# Editing a minibinder against the thioesterase YigI

The starting design is a 91-residue minibinder that lays three β-strands across the medium/long-chain acyl-CoA thioesterase YigI from Aquisalimonas sp. 2447, with a helix touching at one edge. All structures and outcomes here are computed, and none has been checked by experiment.

Target sequence: MALVEEPPFMRNLGTRFVDARPGYCETVLTVTDAHLQQDGYVHAGVQGALADHTSGCAAFTLVAADDIILTAEYKVNLLRPGVGERLRCRATVLRAGRTLMVTEADVLAERDGEERLVARVTATMAVTTAR

Starting binder sequence: MSELEKELDELLEKVKEAYDKLENGEIVELESPNIKLKAFLTEYNGKKSLRIFLEIQAEGFETESVIAPEEFIFKFVKKVARIYAAKALLQ

Folding the sequences together gives this model.
Amino acid sequence: MALVEEPPFMRNLGTRFVDARPGYCETVLTVTDAHLQQDGYVHAGVQGALADHTSGCAAFTLVAADDIILTAEYKVNLLRPGVGERLRCRATVLRAGRTLMVTEADVLAERDGEERLVARVTATMAVTTAR
Amino acid sequence: MSELEKELDELLEKVKEAYDKLENGEIVELESPNIKLKAFLTEYNGKKSLRIFLEIQAEGFETESVIAPEEFIFKFVKKVARIYAAKALLQ
């Protein structure tokens, strides 16, 4: 299907798009036991995957229909323990160059109607043309 | 054609009718009973592209959503309609 439809990996994690606009994407992920590390916190890998996915989708909102977005790199700063029933990720494109885009994403944990920033991610996305 | 597919046809026709707004850089937001749609144009490396964010919220089913170029939106909605129909048969 569509180039930014939820990839199988992210669908299995339980993510969903909740908003998009030029240079922006927002997703949520419902936390289950499968997402937890041994101390009961959301695994850092889950947070990284969510932010990578959301950042790529933010870049996708800007490129041409036949362009492919591939992650070149990302850095995750884990700021607080991932505790909550849902994660929310908001990603924006900070710089859209001809072949590279720089993005920033916030990962928030939602618990009892409250949000807390648990991770901040910067990423570089490569833009290439589909073959 | 399913009810979702009929709703989509009507929404996309309205997107076409609002193309002047899209060309002016506006985001077009539309909805039907089961679908919320947001459309916008981007321009990148000299190419204009229509992007559609679409969310399907139907009673008794999980919310489904996609961000895609226009040409893939029909395939997505058709897939969701088939999933909903299959789930209804399993009851």
């Amino acid at each position: 299907m569509a180039l930014v439809e939820e990839p199988p990996f992210m669908r299995n994690l339980g993510t969903r798009f909740v908003d998009a606009r030029p240079g922006y994407c927002e997703t949520v992920l419902t936390v289950t036991d499968a997402h937890l590390q041994q101390d009961g916190y959301v695994h850092a890998g889950v947070q990284g995957a969510l932010a990578d996915h959301t950042s790529g989708c933010a870049a996708f909102t800007l490129v041409a229909a036949d362009d492919i977005i591939l992650t070149a790199e990302y850095k995750v700063n884990l700021l607080r323990p991932g505790v909550g029933e849902r994660l929310r990720c908001r990603a924006t494109v900070l710089r859209a160059g001809r072949t590279l885009m720089v993005t920033e994403a916030d990962v928030l944990a939602e618990r009892d109607g409250e949000e807390r920033l648990v991770a901040r991610v910067t990423a570089t996305m490569a833009v290439t043309t589909a073959r | 054609m399913s009810e979702l597919e009929k709703e989509l046809d009507e929404l996309l026709e309205k997107v076409k009718e609002a193309y002047d707004k899209l060309e002016n850089g506006e985001i077009v937001e539309l909805e039907s009973p089961n679908i919320k749609l947001k459309a916008f144009l981007t321009e990148y490396n000299g190419k204009k592209s229509l992007r559609i964010f679409l969310e399907i919220q139907a009673e008794g089913f999980e919310t489904e959503s996609v961000i895609a170029p226009e040409e893939f939106i029909f395939k997505f909605v058709k897939k969701v309609a088939r999933i909903y129909a299959a789930k209804a048969l399993l009851q």

At the centre, binder Phe40, Arg51, Phe53 and Ile67 cover the target stretch from Phe17 to Pro22 and the helix bearing Phe60 and Thr61. Binder Ser65 hydrogen-bonds to the backbone of target Phe17. Further along, binder Lys47 and Ser49 meet the target loop from Ala64 to Asp66, while binder Tyr44 and Asn45 reach the loop around target Arg98.

## Trial 1

What does p.Phe40Leu do on the binder's second strand?

It makes the design less likely to bind, by the model. Phenylalanine lies against target Arg21, Pro22 and Thr61. Leucine keeps these partners and adds Ala20, and binder Ile27 and Thr42 also gain contacts, so the contacts alone do not explain the loss. A broad, flat ring may cover this surface better than a branched chain. Phe40 stays.

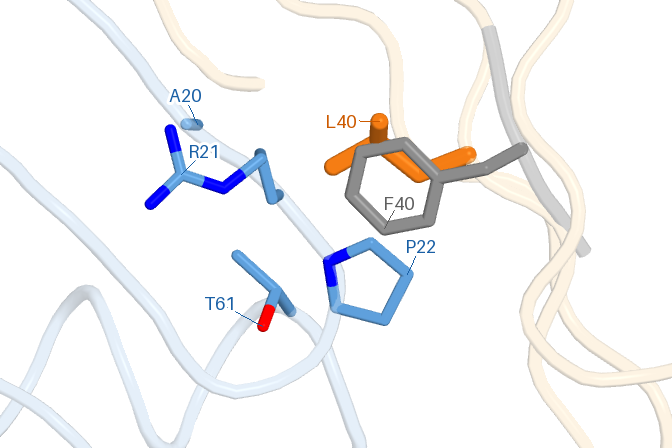
The p.Phe40Leu edit, with the old side chain gray, the new one orange, and target Ala20, Arg21, Pro22 and Thr61 blue. Throughout, dashed lines are the polar contacts of just the one model drawn; only those that persist from model to model count as bonds in the text.

## Trial 2

How does the design fare with p.Lys47Glu and p.Phe72Leu together?

The model rates binding as less likely, and both edits are dropped. On the third strand, Lys47 forms a salt bridge with target Asp66. Glutamate still touches target Ala64 but gives up the bridge and brings negative charge toward an acidic loop. In the second helix, Leu72 gains contact with target Ala2 and Leu3. The charge reversal is the plausible cause, though this trial does not separate the edits.

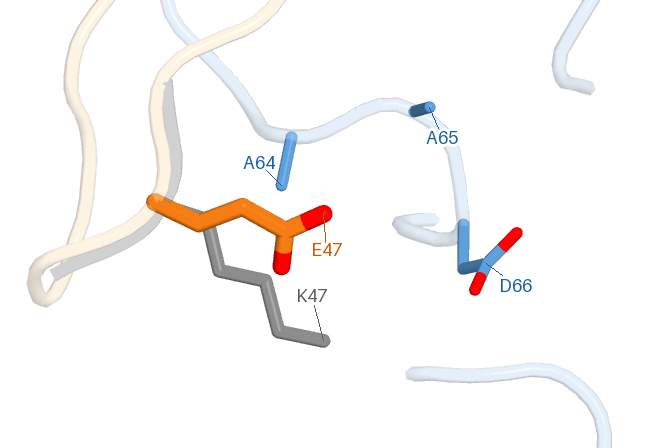
The p.Lys47Glu edit beside target Ala64, Ala65 and Asp66.

## Trial 3

What follows from p.Ile67Arg on the fourth strand?

Predicted binding becomes far less likely. Isoleucine rests on target Phe17, Ala20 and Phe60, whereas the arginine variant cannot be placed on the target with confidence. Burying a charge in this nonpolar patch probably costs too much, since nothing there replaces the water it must shed. The working design keeps Ile67.

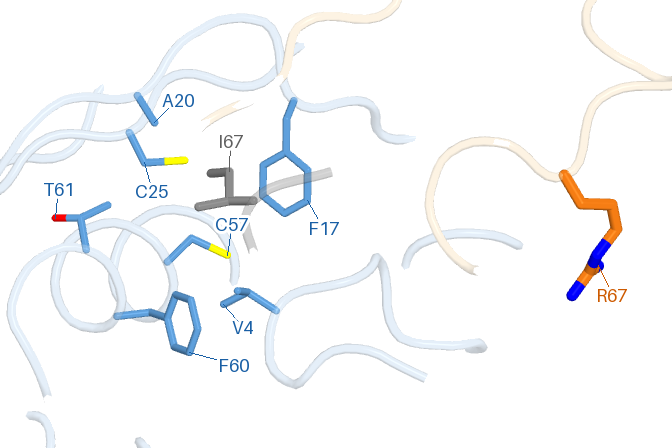
The p.Ile67Arg variant laid onto the earlier pose, near target Phe17, Ala20, Cys57 and Phe60.

## Trial 4

What happens with p.Phe40Trp?

The design is more likely to bind, by the model, and Trp40 joins the working design. Tryptophan retains target Arg21, Pro22 and Thr61, reaches Ala20, and hydrogen-bonds to the Thr61 backbone. Leucine also reaches Ala20, so the benefit more plausibly comes from the larger aromatic face and the ring NH, a donor that both other side chains lack. Elsewhere, binder Lys47 gains a salt bridge with target Asp67.

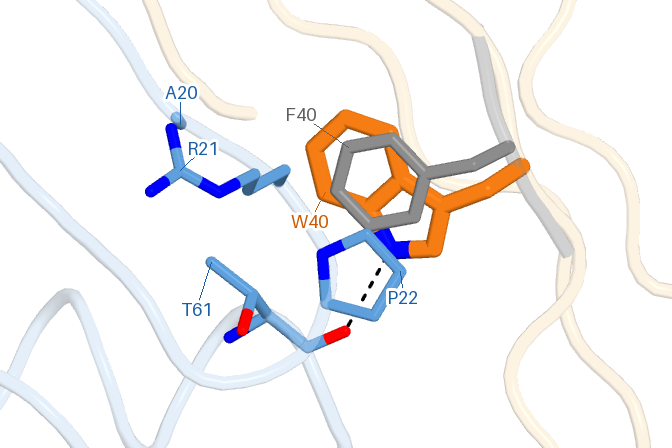
The p.Phe40Trp edit against target Ala20, Arg21, Pro22 and Thr61.

## Trial 5

What does p.Phe72Leu do on its own?

The modelled chance of binding is about the same. Phenylalanine touches target Val4 and Glu5, while leucine touches Leu3, and the bridge from binder Lys47 to target Asp67 lapses. The target's N-terminal stretch seems to accept either side chain, which points further to Glu47 as the problem in trial 2. Phe72 remains.

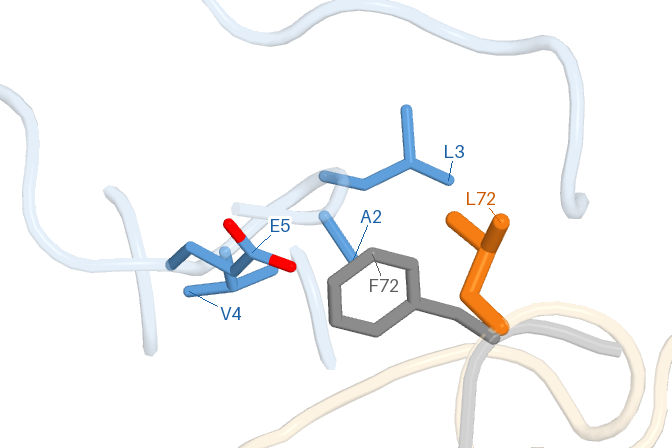
The p.Phe72Leu edit near target Ala2, Leu3, Val4 and Glu5.

## Trial 6

How does the design respond to p.Ile83Leu in the second helix?

The prediction hardly moves, and the edit is set aside. Neither side chain makes lasting contact with the target, and exchanging similar hydrophobic residues away from the interface presumably disturbs little.

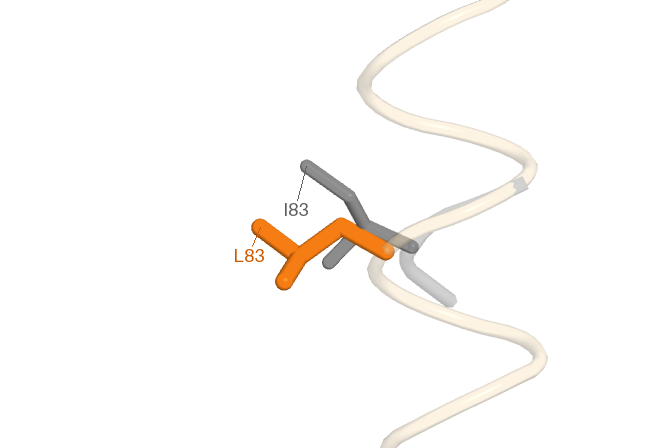
The p.Ile83Leu edit, with no target residue close enough to draw.

## Trial 7

What comes of p.Ser49Lys on the third strand?

Binding is less likely in the model, so Ser49 stays. Serine fits against target Ala64 and Ala65 and hydrogen-bonds to the Ala65 backbone. Lysine keeps only the Ala64 contact and forms no salt bridge with the nearby aspartates. A short hydroxyl side chain appears better suited to such a close approach to the backbone.

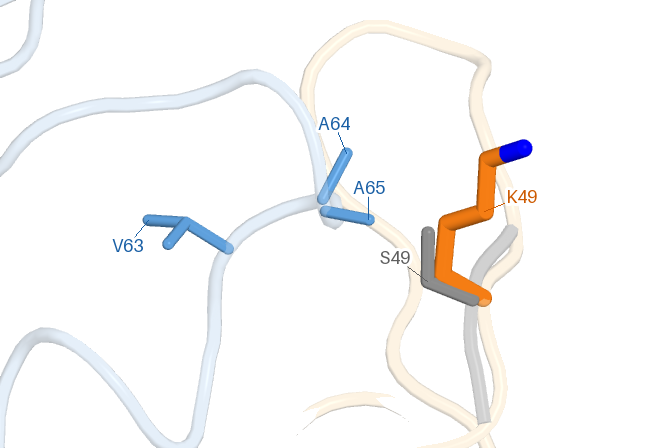
The p.Ser49Lys edit beside target Val63, Ala64 and Ala65.

## Trial 8

What is the effect of pairing p.Arg51Leu with p.Ile67Phe?

By the model, the pair makes binding more likely, and both edits are carried forward. Arg51 hydrogen-bonds to the backbone of target Phe60, Val63 and Ala64; leucine gives up those bonds and sits against Phe60 and Thr61. On the next strand, Phe67 keeps isoleucine's contacts with target Phe17, Ala20 and Phe60 and extends to Cys57 and Thr61.

A fuller hydrophobic centre seems to outweigh the lost polar contacts, including the salt bridge from binder Glu55 to target Arg16. Neither edit is tested alone, so the credit belongs to the pair.

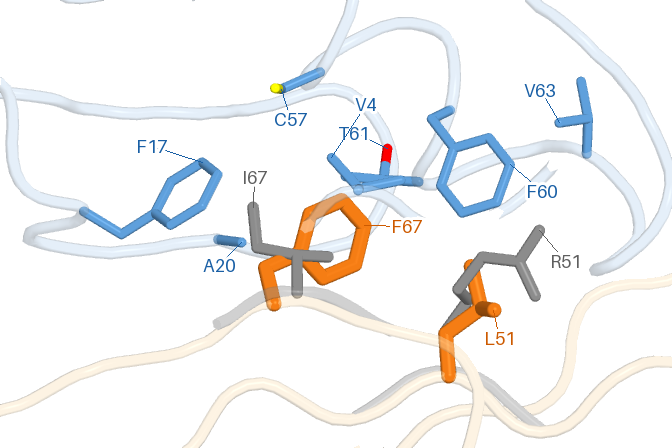
The p.Arg51Leu and p.Ile67Phe edits among target Phe17, Ala20, Cys57, Phe60, Thr61 and Val63.

## Trial 9

What does p.Phe53Ala do on the third strand?

It leaves the design about as likely to bind, by the model. Phenylalanine spans target Phe17 through Ala20, while alanine touches only Phe17. Binder Ser65 loses its hydrogen bond, and binder Lys38 gains one to the backbone of target Ala20. That may compensate in part, but the contacts do not fully explain why the ring is dispensable. The working design retains Phe53.

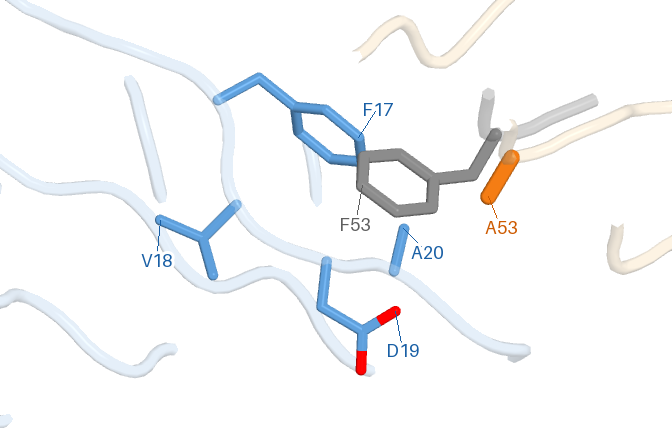
The p.Phe53Ala edit over target Phe17, Val18, Asp19 and Ala20.

## Trial 10

How does p.Pro69Glu on the fourth strand turn out?

The computed likelihood of binding falls, and Pro69 stays. Proline touches target Phe60 and Ala65. Glutamate keeps Ala65 but trades Phe60 for Ala2, and binder Phe67 loses touch with target Cys57. A compact nonpolar ring probably borders the hydrophobic patch better than a flexible, charged chain.

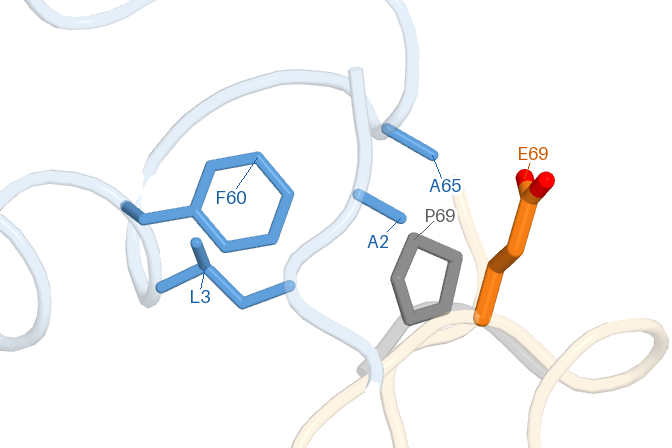
The p.Pro69Glu edit near target Ala2, Leu3, Phe60 and Ala65.

## Trial 11

What happens when p.Ser49Thr comes with p.Ser65Thr?

This variant is less likely to bind, according to the model, and both serines are kept. The contacts offer no explanation: Thr49 still bonds to the backbone of target Ala65, and Thr65 to that of Phe17. The added methyl groups may crowd these close approaches, but either edit or both could be responsible.

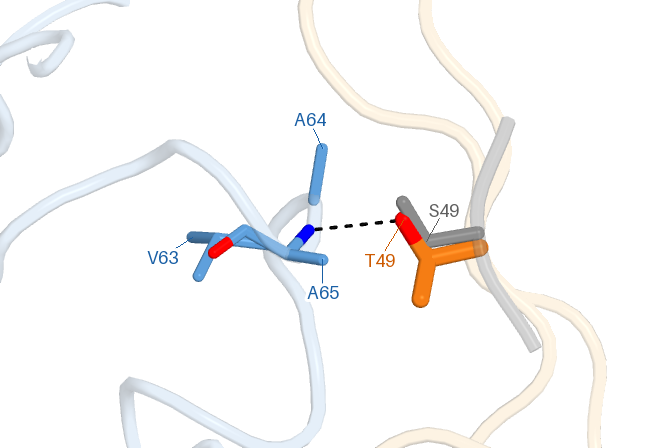
The p.Ser49Thr edit beside target Val63, Ala64 and Ala65.

## Trial 12

What results from p.Lys47Arg with p.Val66Gly?

The predicted chance of binding holds level, and neither edit is adopted. Arginine reproduces lysine's contact with target Ala64 and its salt bridges to Asp66 and Asp67, suggesting that either positive side chain serves. Binder Val66 only grazes target Phe17, so glycine has little contact to lose.

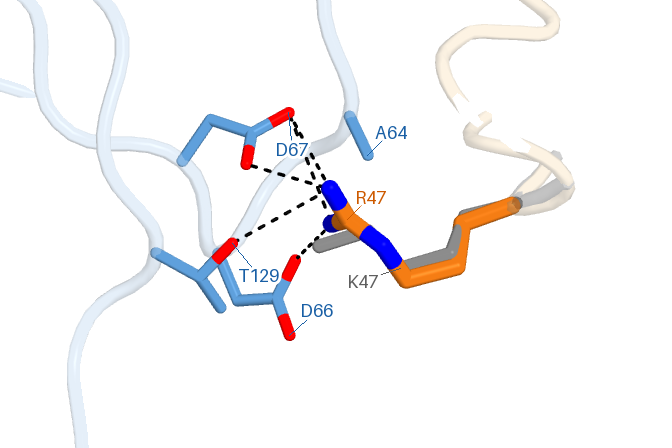
The p.Lys47Arg edit near target Ala64, Asp66, Asp67 and Thr129.

## Trial 13

How does the design fare with p.Ser65Asp?

It is far less likely to bind, by the model. Serine touches target Phe17 and bonds to its backbone; aspartate finds no stable contact, and the binder shifts on the target. Trial 9 loses the same bond at little cost, so the greater problem is probably a carboxylate pressed toward backbone carbonyls and nonpolar surface. Ser65 stays.

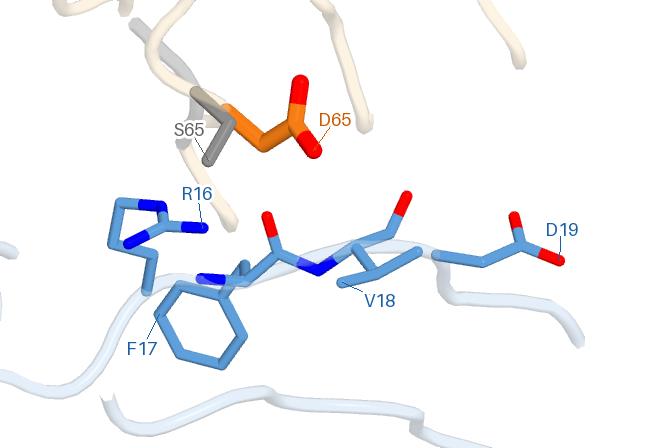
The p.Ser65Asp edit beside target Arg16, Phe17, Val18 and Asp19.

## Trial 14

What about p.Lys47Arg with p.Val66Phe?

The model sees no real difference, and the working design stands. Arginine again pairs with target Asp66 and Asp67, while Phe66 makes no persistent contact. Side chains alternate sides along a strand, so binder position 66 likely points away from the surface that positions 65 and 67 engage.

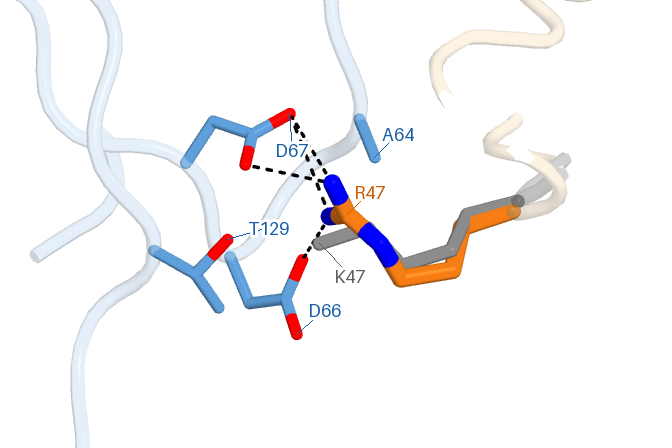
The p.Lys47Arg edit with target Ala64, Asp66, Asp67 and Thr129.

## Trial 15

What do p.Asn45Asp and p.Phe67Tyr do together?

They make binding far less likely in the model, and both are discarded. Asn45, in a binder loop, hydrogen-bonds to the backbone of target Arg98, which aspartate merely brushes. Tyr67 keeps phenylalanine's partners and adds hydrogen bonds to the backbone of target Phe60 and Thr61. Losing the amide donor could hurt, as could squeezing a hydroxyl into a snug nonpolar site despite its new bonds. The trial cannot tell these apart.

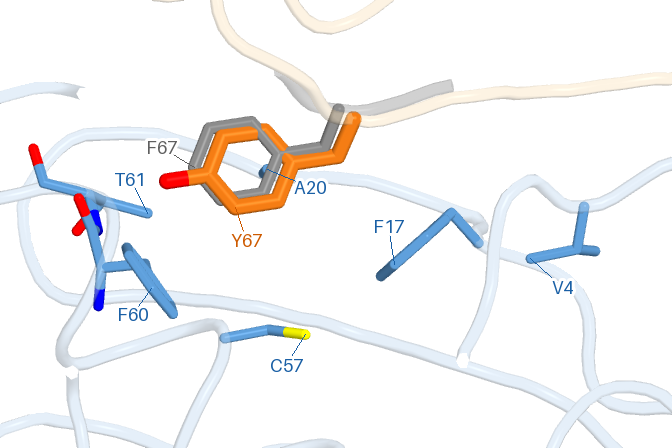
The p.Phe67Tyr edit among target Phe17, Ala20, Cys57, Phe60 and Thr61.

## Trial 16

What follows from p.Trp40Asn with p.Ser65Phe?

The modelled likelihood of binding drops sharply, and neither edit is kept. No reliable bound arrangement emerges, so only the old contacts offer clues. Asparagine removes the broad ring covering target Ala20, Arg21, Pro22 and Thr61, while phenylalanine adds bulk where serine sits close to target Phe17. Either might be enough to unseat the binder.

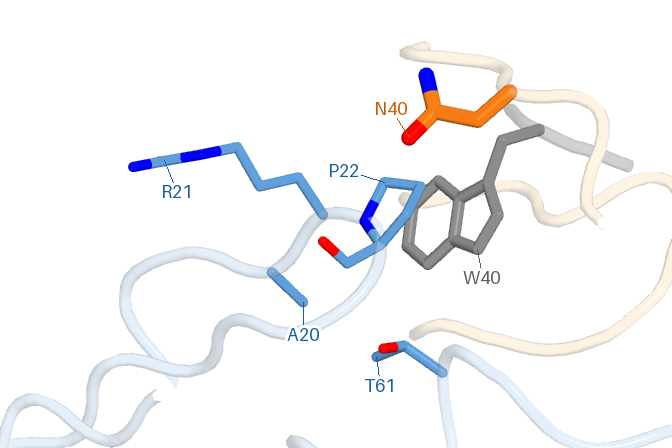
The p.Trp40Asn edit with target Ala20, Arg21, Pro22 and Thr61.

## Trial 17

What is the effect of p.Phe72Ala?

By the model, binding is about as likely as before. In the current working design Phe72 has no lasting contact with the target, and alanine has none either. As in trial 5, the position looks peripheral, and it is left unedited.

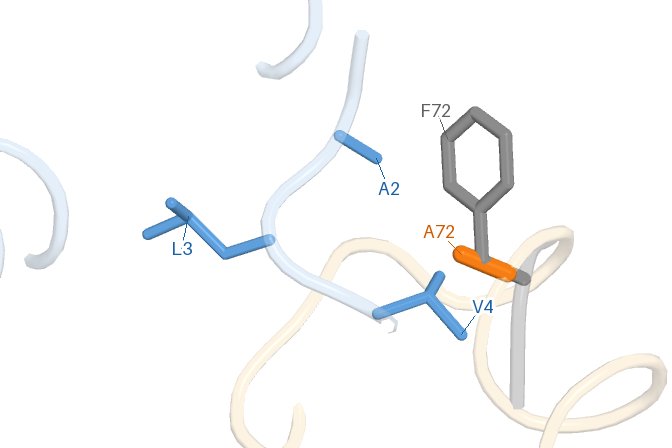
The p.Phe72Ala edit near target Ala2, Leu3 and Val4.

## Trial 18

How does p.Glu55Met on the third strand turn out?

The predicted outcome is essentially unchanged, and Glu55 remains. Without the salt bridge lost in trial 8, glutamate only skims target Arg16 and Val18. Methionine just brushes Val18, apparently too lightly to add useful hydrophobic contact.

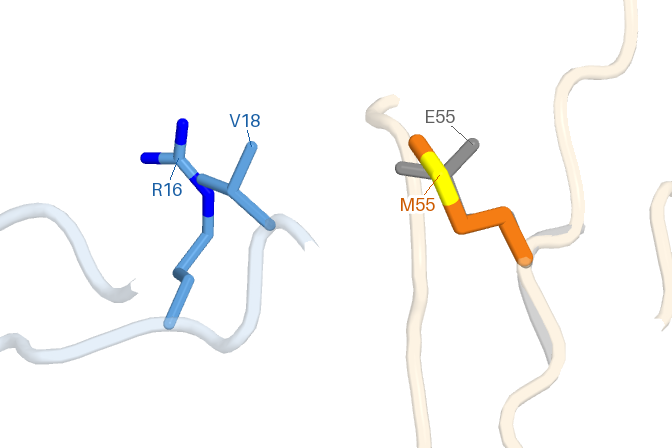
The p.Glu55Met edit near target Arg16 and Val18.

## Trial 19

What does p.Tyr44His do on the second strand?

The design stays about equally likely to bind, by the model, and Tyr44 is retained. Tyrosine touches target Val63, Arg98, Met101 and Val127 and bonds to the backbone of Gly97 and Arg98. Histidine keeps Val63, Arg98 and the bond to Arg98, while binder Asn45 gains packing there. Those preserved contacts may be all this site needs.

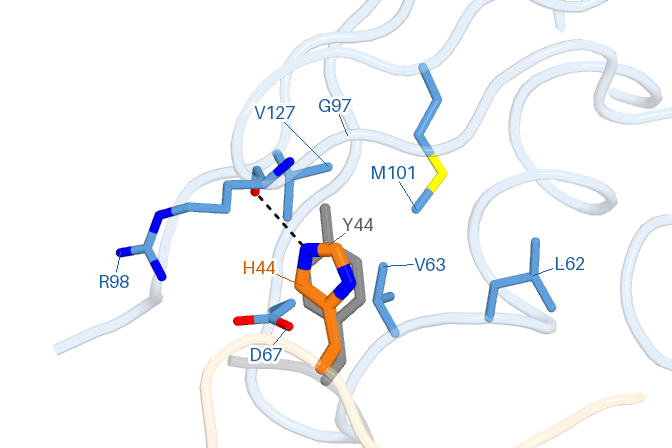
The p.Tyr44His edit among target Val63, Gly97, Arg98, Met101 and Val127.

## The final design and what the target wants

The best design comes from trial 8 and carries p.Phe40Trp, p.Arg51Leu and p.Ile67Phe. By the model, it is far more likely to bind than the starting design, and its interface is predicted with confidence.

Final binder sequence: MSELEKELDELLEKVKEAYDKLENGEIVELESPNIKLKAWLTEYNGKKSLLIFLEIQAEGFETESVFAPEEFIFKFVKKVARIYAAKALLQ

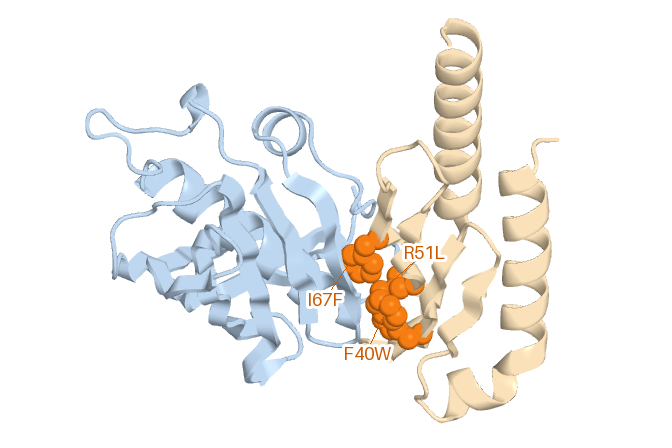
The final complex, with the target pale blue, the binder pale orange and the side chains that differ from the start as orange spheres.

The predictions favor a sheet with a hydrophobic centre over target Phe17, Ala20, Cys57, Phe60 and Thr61. Binder Leu51 and Phe67 supply it together, bordered by Pro69. At binder position 40 they favor a large aromatic ring with a hydrogen-bond donor: tryptophan over phenylalanine, and phenylalanine over leucine.

Around that centre, they favor small serines at binder positions 49 and 65, close to the target backbone, and lysine or arginine at 47, facing target Asp66 and Asp67. Binder positions 44, 53, 55, 66, 72 and 83 tolerate the edits tried, without gain.

The predictions argue against charge in or beside the centre, as with binder Arg67, Asp65 or Glu69, and against lysine at 49. Binder Glu47, Asp45, Tyr67, Asn40, Phe65 and threonine at 49 or 65 also warrant caution, though each appears only within an unfavorable pair.